# A helical minibinder against NADH-quinone oxidoreductase subunit E

We began with a 70-residue minibinder whose second and third helices lay against a largely helical surface of the target, subunit E of a bacterial NADH-quinone oxidoreductase.

The target sequence: MTQPPARPPLPSDDKRWKLVNATMRRHGYAGHALIETLHSVQNAFGYLDDIALRFVAASLDLPVSKVFGVATFYHIFQLKPKGAHRCVICTGTACYIKGANSLIAGLQAQYGINPGETTADDRLSLLTARCVGACGLAPAVVVDGEVLGKQTVTTLATYLDTLGTAPQSA

The starting design: QSEDEIAARRLFKEFLKIVRYVRENGEEFSEEDLDRLYDIWEELMRYAIYDPSVGYLFEEFKKLMFKYVL

The predicted pose of the binder on its target:
């Protein structure tokens, strides 16, 4: 190599790209920074879009397919825009699946969305994830990062109806 | 209270001290201040990834970073 590798330009002048770049810079732009960099993107922008994933791939000198593969492998990463509030229903065990299915069906009936979808007013996104370590709390639900245990359709819908229309820190 | 939460609270207090000092003195953030704030972002994010009890601190930190720094 007769020249140092060029860094790709930031995708825009949005200051949040500086946070993503700082994560990569702290790791010397090495490929092993991939997972933490994806967390930085998601925490800064709320989800992982194509522009962000391609920027990270170019910055860390990784194949785009590897970056997309990692982003899709870990359930914590979100590849779609999120509504103002996120409701994640755990679906990990037979016990959770049985109770989780009732919650999902109830929310589909009440808010008109399937898992992976967001209400038309962009207020609420419904997601599912495999349960990790919440055995005594079934059916467990995570709303904006807060764990709610032993939810019914009624208690969950009541809680969700108290949420505002603007994004809130969680 | 976990060791991670204690460490995260110390980082959060350092963040607030930096932001308060700069804002009270009518100054812009120096490059050194910004580099430290970016390091705090990375450190708090790592705690929040691996310890759910830190999540609320990191969410508040993000809110204030976006409001006062970025």
């Amino acid at each position: 190599m007769t020249q140092p590798p060029a860094r790709p330009p930031l995708p825009s002048d949005d200051k949040r790209w500086k946070l993503v770049n700082a994560t990569m810079r702290r790791h010397g732009y090495a490929g092993h920074a991939l997972i933490e960099t994806l967390h930085s993107v998601q925490n800064a922008f709320g989800y992982l879009d194509d522009i962000a994933l391609r920027f990270v791939a170019a910055s860390l000198d990784l194949p785009v397919s590897k970056v997309f593969g990692v982003a899709t492998f870990y359930h914590i990463f979100q590849l779609k825009p999120k509504g103002a509030h996120r409701c994640v229903i755990c679906t990990g065990t037979a016990c959770y699946i049985k109770g989780a299915n009732s919650l999902i069906a109830g929310l589909q009936a009440q808010y008109g969305i399937n898992p992976g979808e967001t209400t038309a007013d962009d207020r609420l996104s419904l997601l599912t994830a495999r349960c990790v370590g919440a055995c005594g709390l079934a059916p467990a639900v995570v709303v904006d990062g807060e764990v709610l245990g032993k939810q019914t359709v009624t208690t969950l819908a009541t809680y969700l109806d108290t949420l505002g229309t603007a994004p809130q820190s969680a | 209270q976990s060791e991670d939460e204690i460490a995260a609270r110390r980082l959060f207090k350092e963040f607030l001290k930096i932001v308060r000092y700069v804002r009270e003195n009518g100054e812009e953030f120096s490059e050194e201040d910004l580099d430290r704030l970016y390091d705090i972002w990375e450190e708090l994010m790592r705690y929040a990834i691996y310890d759910p009890s830190v999540g609320y601190l990191f969410e508040e930190f993000k809110k204030l970073m976006f409001k006062y720094v970025l």

Helix 2 made most of the contact, from the binder's Y38, against the target's K18 and L19, along to I49, against the target's H39. Helix 3 and the tail added the binder's F58, K62, F66 and L70. Every structure here was modelled, and every binding outcome was predicted from those models rather than measured.

1. The first swap was W41F, in helix 2, where the tryptophan lay against the target's L19, N43 and A44 and hydrogen-bonded to its S40. When binding was examined, the prediction was a loss relative to the starting design. The variant could not be placed reliably on the target. Phenylalanine is smaller and has no ring NH, so it probably gave up both packing and the hydrogen bond.

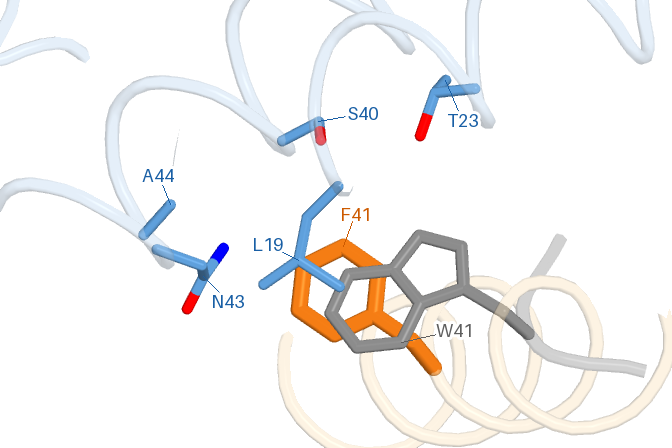
W41F beside the target's L19, T23, S40, N43 and A44, with the old side chain in gray, the new one in orange and target residues in blue. Dashes in these pictures mark polar contacts in a single prediction; the description keeps to bonds found in a majority of the models.

2. Next came F58H, in helix 3, where the phenylalanine rested on the target's N43. Grafting it onto the starting design greatly loosened the predicted grip. No trustworthy arrangement emerged, but a smaller, more polar ring may have been a poor substitute in that packing role.

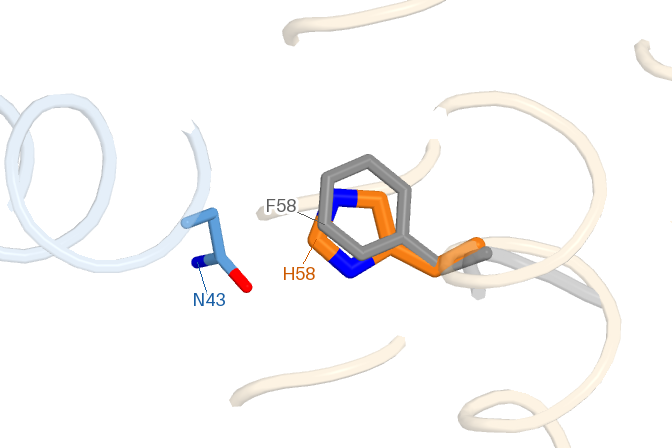
F58H laid onto the earlier design's pose, with the target's N43.

3. I49P replaced a helix 2 isoleucine that touched the target's H39. Had this swap gone ahead, it would have given a weaker predicted binder than the start. Its position on the target was uncertain. Proline cannot donate a backbone hydrogen bond, and it plausibly distorted this end of the helix.

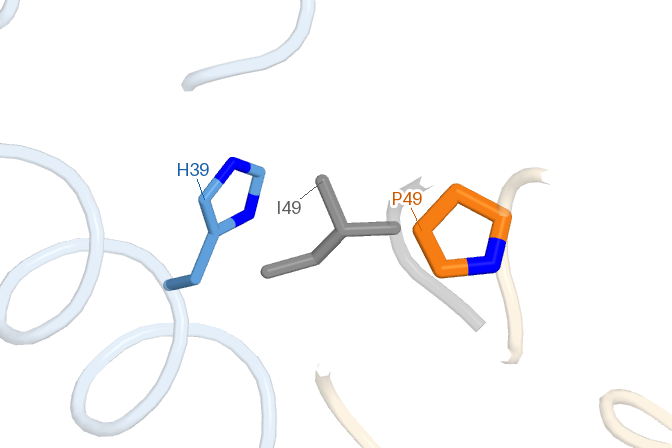
I49P beside the target's H39.

4. L57I changed a helix 3 leucine that had no consistent contact with the target. Carrying it, the binder was predicted to bind much like the starting design, which we kept. The isoleucine made no lasting contact either, so this was probably just one similar side chain standing in for another outside the interface.

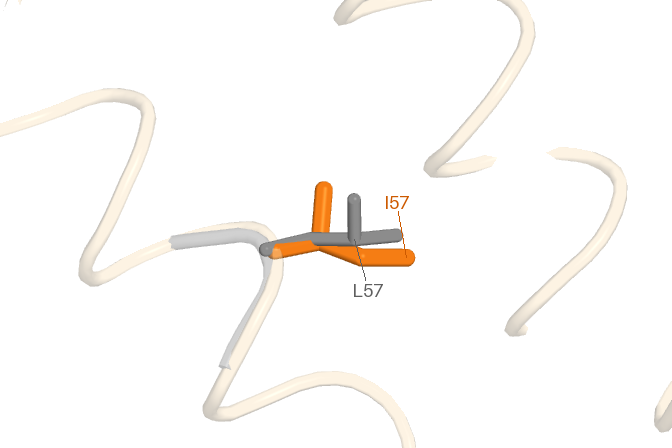
L57I, with the old binder laid onto the new pose and no target residue near enough to draw.

5. R46Y replaced a helix 2 arginine that lay against the target's E36 and formed a salt bridge with it. The computed result for binding was about level with the start, and the swap was set aside. Tyrosine still leaned on E36. Elsewhere, the binder's V69 gained a backbone hydrogen bond to the target's K15, while the binder's E59 came near the target's similarly charged E117. The salt bridge seemed dispensable, though these shifts may have masked its loss.

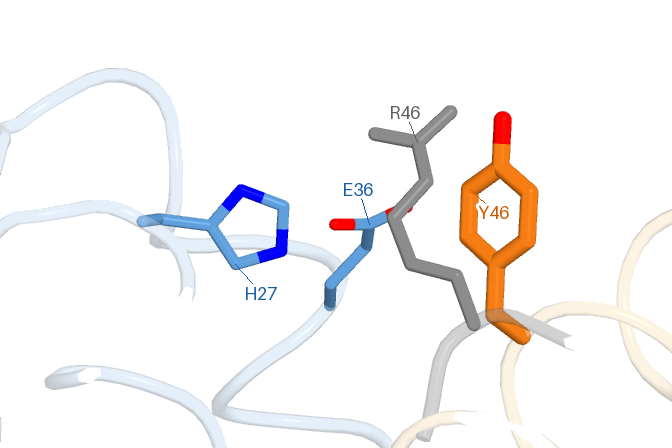
R46Y beside the target's H27 and E36.

6. E43D shortened a helix 2 glutamate that both packed and paired its charge with the target's R26. Adding it left the predicted grip essentially unchanged, so the starting design stayed. Aspartate kept the salt bridge and lost the packing, which suggested that this packing mattered little.

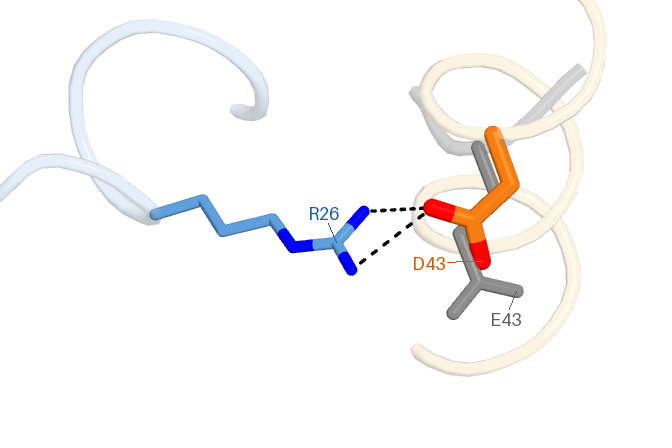
E43D beside the target's R26.

7. K62Q took us back to helix 3, where the lysine lay along the target's N43 and hydrogen-bonded to it. Set against this variant, the starting design was by far the better predicted binder. There was no dependable complex to inspect. Glutamine can also form hydrogen bonds, so lysine's reach or positive charge may have been what counted.

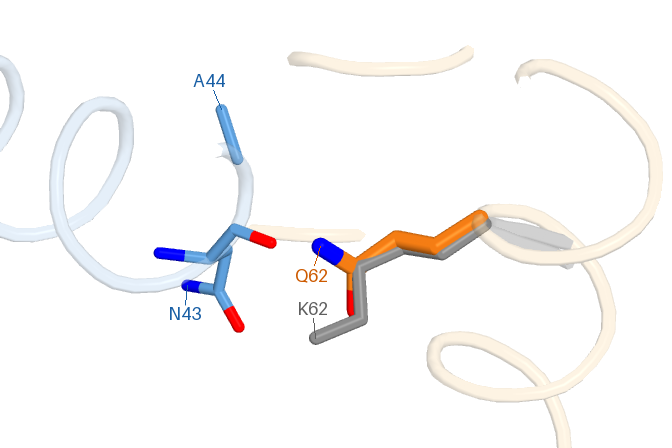
K62Q laid onto the earlier design's pose, with the target's N43 and A44.

8. L70Y changed the binder's terminal residue, a loop leucine touching the target's K15. With tyrosine there, the binder was expected to bind worse than the start. The model did not settle on a convincing placement; perhaps a broad, rigid ring fitted this spot less well than leucine.

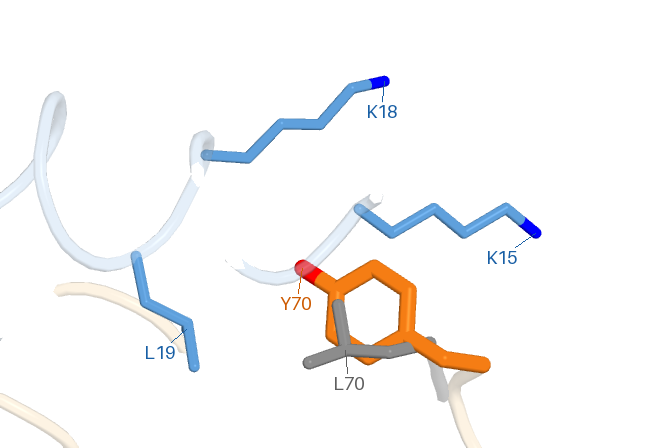
L70Y laid onto the earlier design's pose, with the target's K15, K18 and L19.

9. K62S returned to the lysine that packed and hydrogen-bonded with the target's N43. The predicted effect on binding was a large loss relative to the start, and the new contacts could not be read with confidence. Serine, like glutamine, is neutral and shorter than lysine, so polarity alone seemed insufficient here.

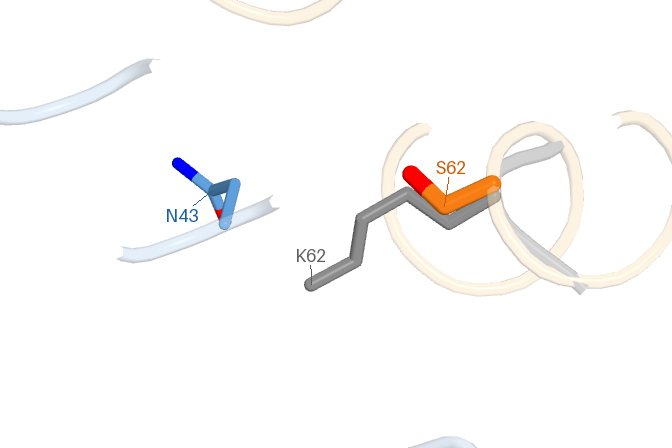
K62S laid onto the earlier design's pose, with the target's N43.

10. I49H put histidine in place of the isoleucine resting on the target's H39. Grafted onto the starting design, it loosened the modelled grip. The histidine only grazed H39. Taken with the proline result, this suggested a need for a nonpolar side chain compatible with a helix.

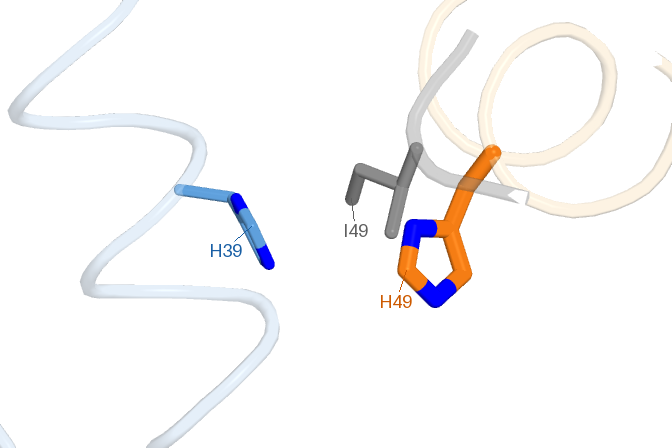
I49H beside the target's H39.

11. L34E changed a helix 2 leucine that made no regular contact with the target. With this swap in place, the starting design was outperformed in predicted binding, and the variant became the best design so far. The glutamate formed a salt bridge with the target's K15, and the gain likely came from giving an idle position a charged partner.

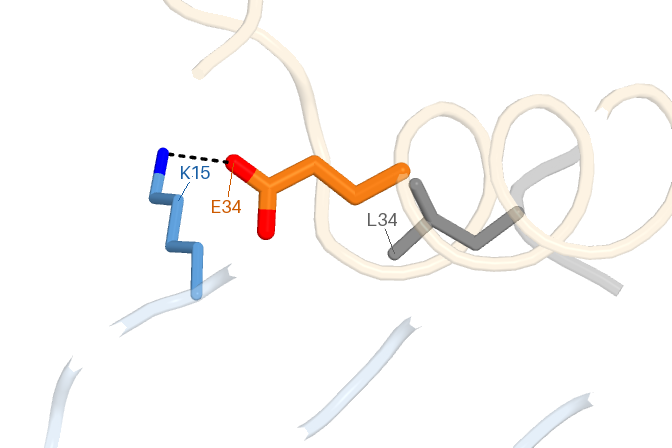
L34E beside the target's K15.

12. On top of L34E came F58M, replacing the ring that sat on the target's N43. Carrying it, the binder was predicted to bind far worse than the best design so far, and its placement became unclear. Methionine is hydrophobic and histidine is aromatic, yet neither could stand in, so this position apparently needed a ring that was both large and nonpolar.

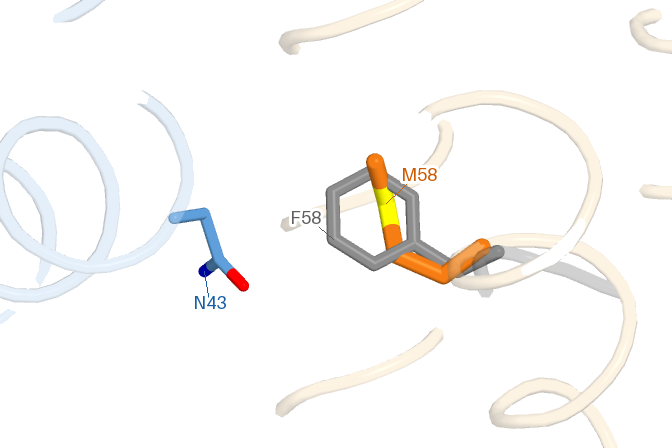
F58M laid onto the earlier design's pose, with the target's N43.

13. I49L, also made on the L34E design, exchanged the isoleucine against the target's H39 for its isomer. The computed result was a gain in binding, and the swap was carried forward. Leucine still packed against H39. The binder's F66 now touched the target's P115, and the binder's R46 moved against the target's R26 despite their like charges. Meanwhile, the binder's W41 lost its hydrogen bond to the target's S40, and E43 stopped packing against the target's R26. These mixed changes did not clearly explain the gain; leucine's greater preference for helices may have helped.

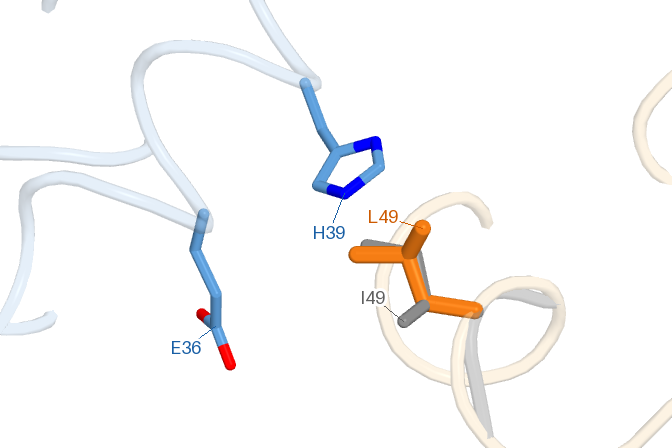
I49L, with the old binder laid onto the new pose, beside the target's E36 and H39.

14. E42D shortened a helix 2 glutamate that by then touched the target's A22, T23 and R26, formed a salt bridge with R26, and sat near the target's negative E36. Grafting it onto the best design so far improved the predicted grip, and we went on with L34E+I49L+E42D. Aspartate kept the packing and the salt bridge, added a hydrogen bond to T23 and no longer crowded E36, although the binder's R46 lost its salt bridge to that residue. The shorter acid probably preserved the attraction while easing the repulsion.

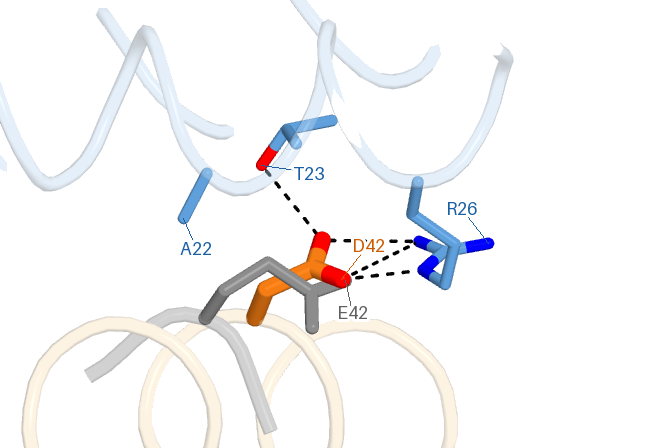
E42D beside the target's A22, T23 and R26.

15. L70F replaced the terminal leucine, which now lay against the target's K15 and L19. Had it gone ahead, predicted binding would have fallen far below that of the best design so far. Phenylalanine touched both residues and the target's R16 as well, while the binder's D42 lost its packing against the target's R26. A ring here may have nudged the binder out of its seat, which would also fit the tyrosine result.

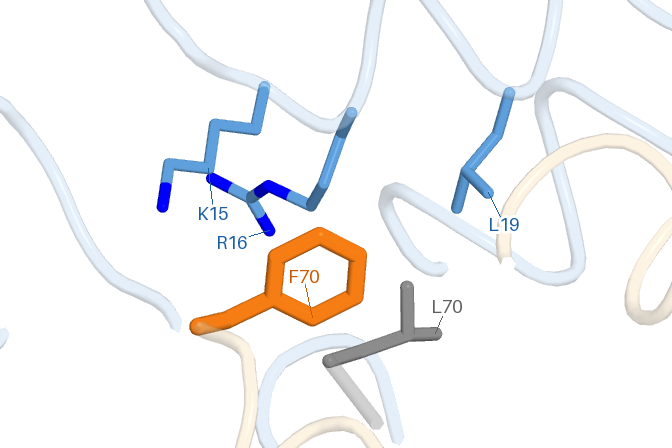
L70F beside the target's K15, R16 and L19.

16. R46I removed the arginine that now pressed against the target's R26, positive beside positive. With isoleucine, the binder was expected to bind about as well as the best design so far, which stayed as it was. Isoleucine contacted the target's H27 and E36, the binder's D39 and E43 packed against the target's R26, and W41 regained its hydrogen bond to the target's S40. However, the binder's D42 and Y50 lost packing against the target's A22 and E36, respectively. Gains and losses may simply have cancelled.

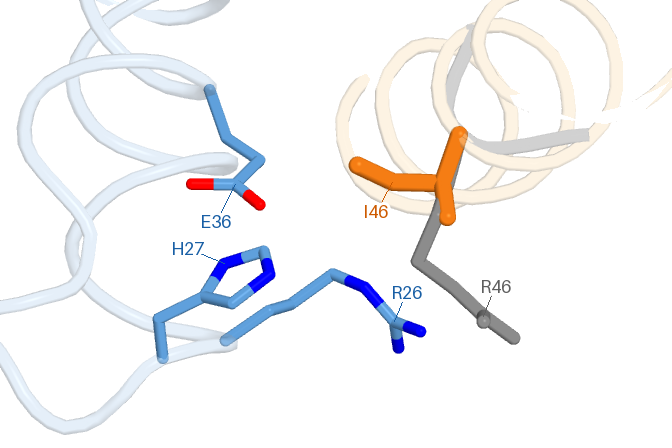
R46I beside the target's R26, H27 and E36.

17. D39N neutralized a helix 2 aspartate that formed a salt bridge with the target's R25. For binding, the prediction was near parity with the best design so far, and the swap was not kept. Asparagine hydrogen-bonded to R25 instead, so a neutral polar contact was apparently enough.

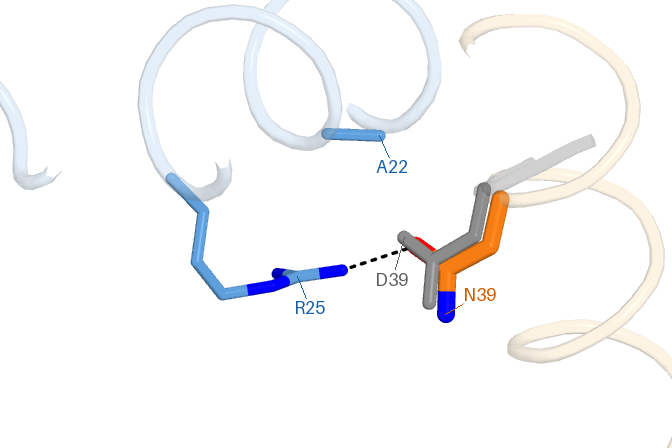
D39N beside the target's A22 and R25.

The best design overall carried L34E+E42D+I49L. It was predicted to bind far better than the start, and its interface was modelled with confidence.

The final sequence: QSEDEIAARRLFKEFLKIVRYVRENGEEFSEEDEDRLYDIWDELMRYALYDPSVGYLFEEFKKLMFKYVL

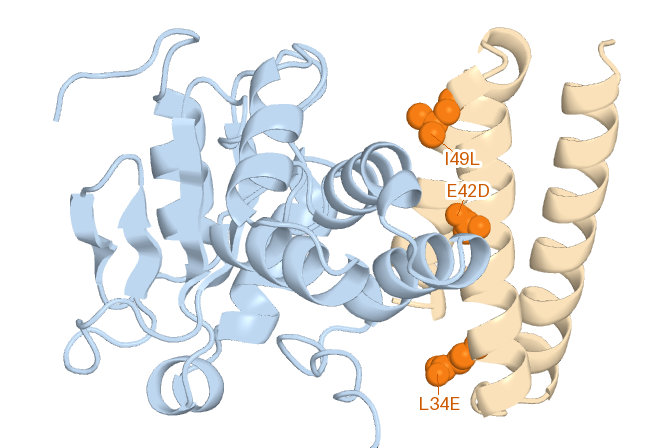
The whole final complex, with the target in pale blue, the binder in pale orange and the side chains that differ from the start as orange spheres.

So what did this target want from a binder? The predictions favored a cluster around the target's N43: tryptophan at binder position 41, phenylalanine at 58 and a long, positive lysine at 62. They favored leucine at 49, against the target's H39, and at 70, against its K15 and L19. They also favored well-placed acids, with glutamate at 34 reaching the target's K15 and the shorter aspartate at 42 meeting its T23 and R26 while staying clear of its E36. The binder's Y38, M45, Y50, F66 and V69 also made contact but were never varied, and positions 39, 43, 46 and 57 tolerated the swaps tried. The things to avoid, by these predictions, were smaller side chains at 41 and 58, short neutral ones at 62, proline or histidine at 49, and aromatic rings at 70.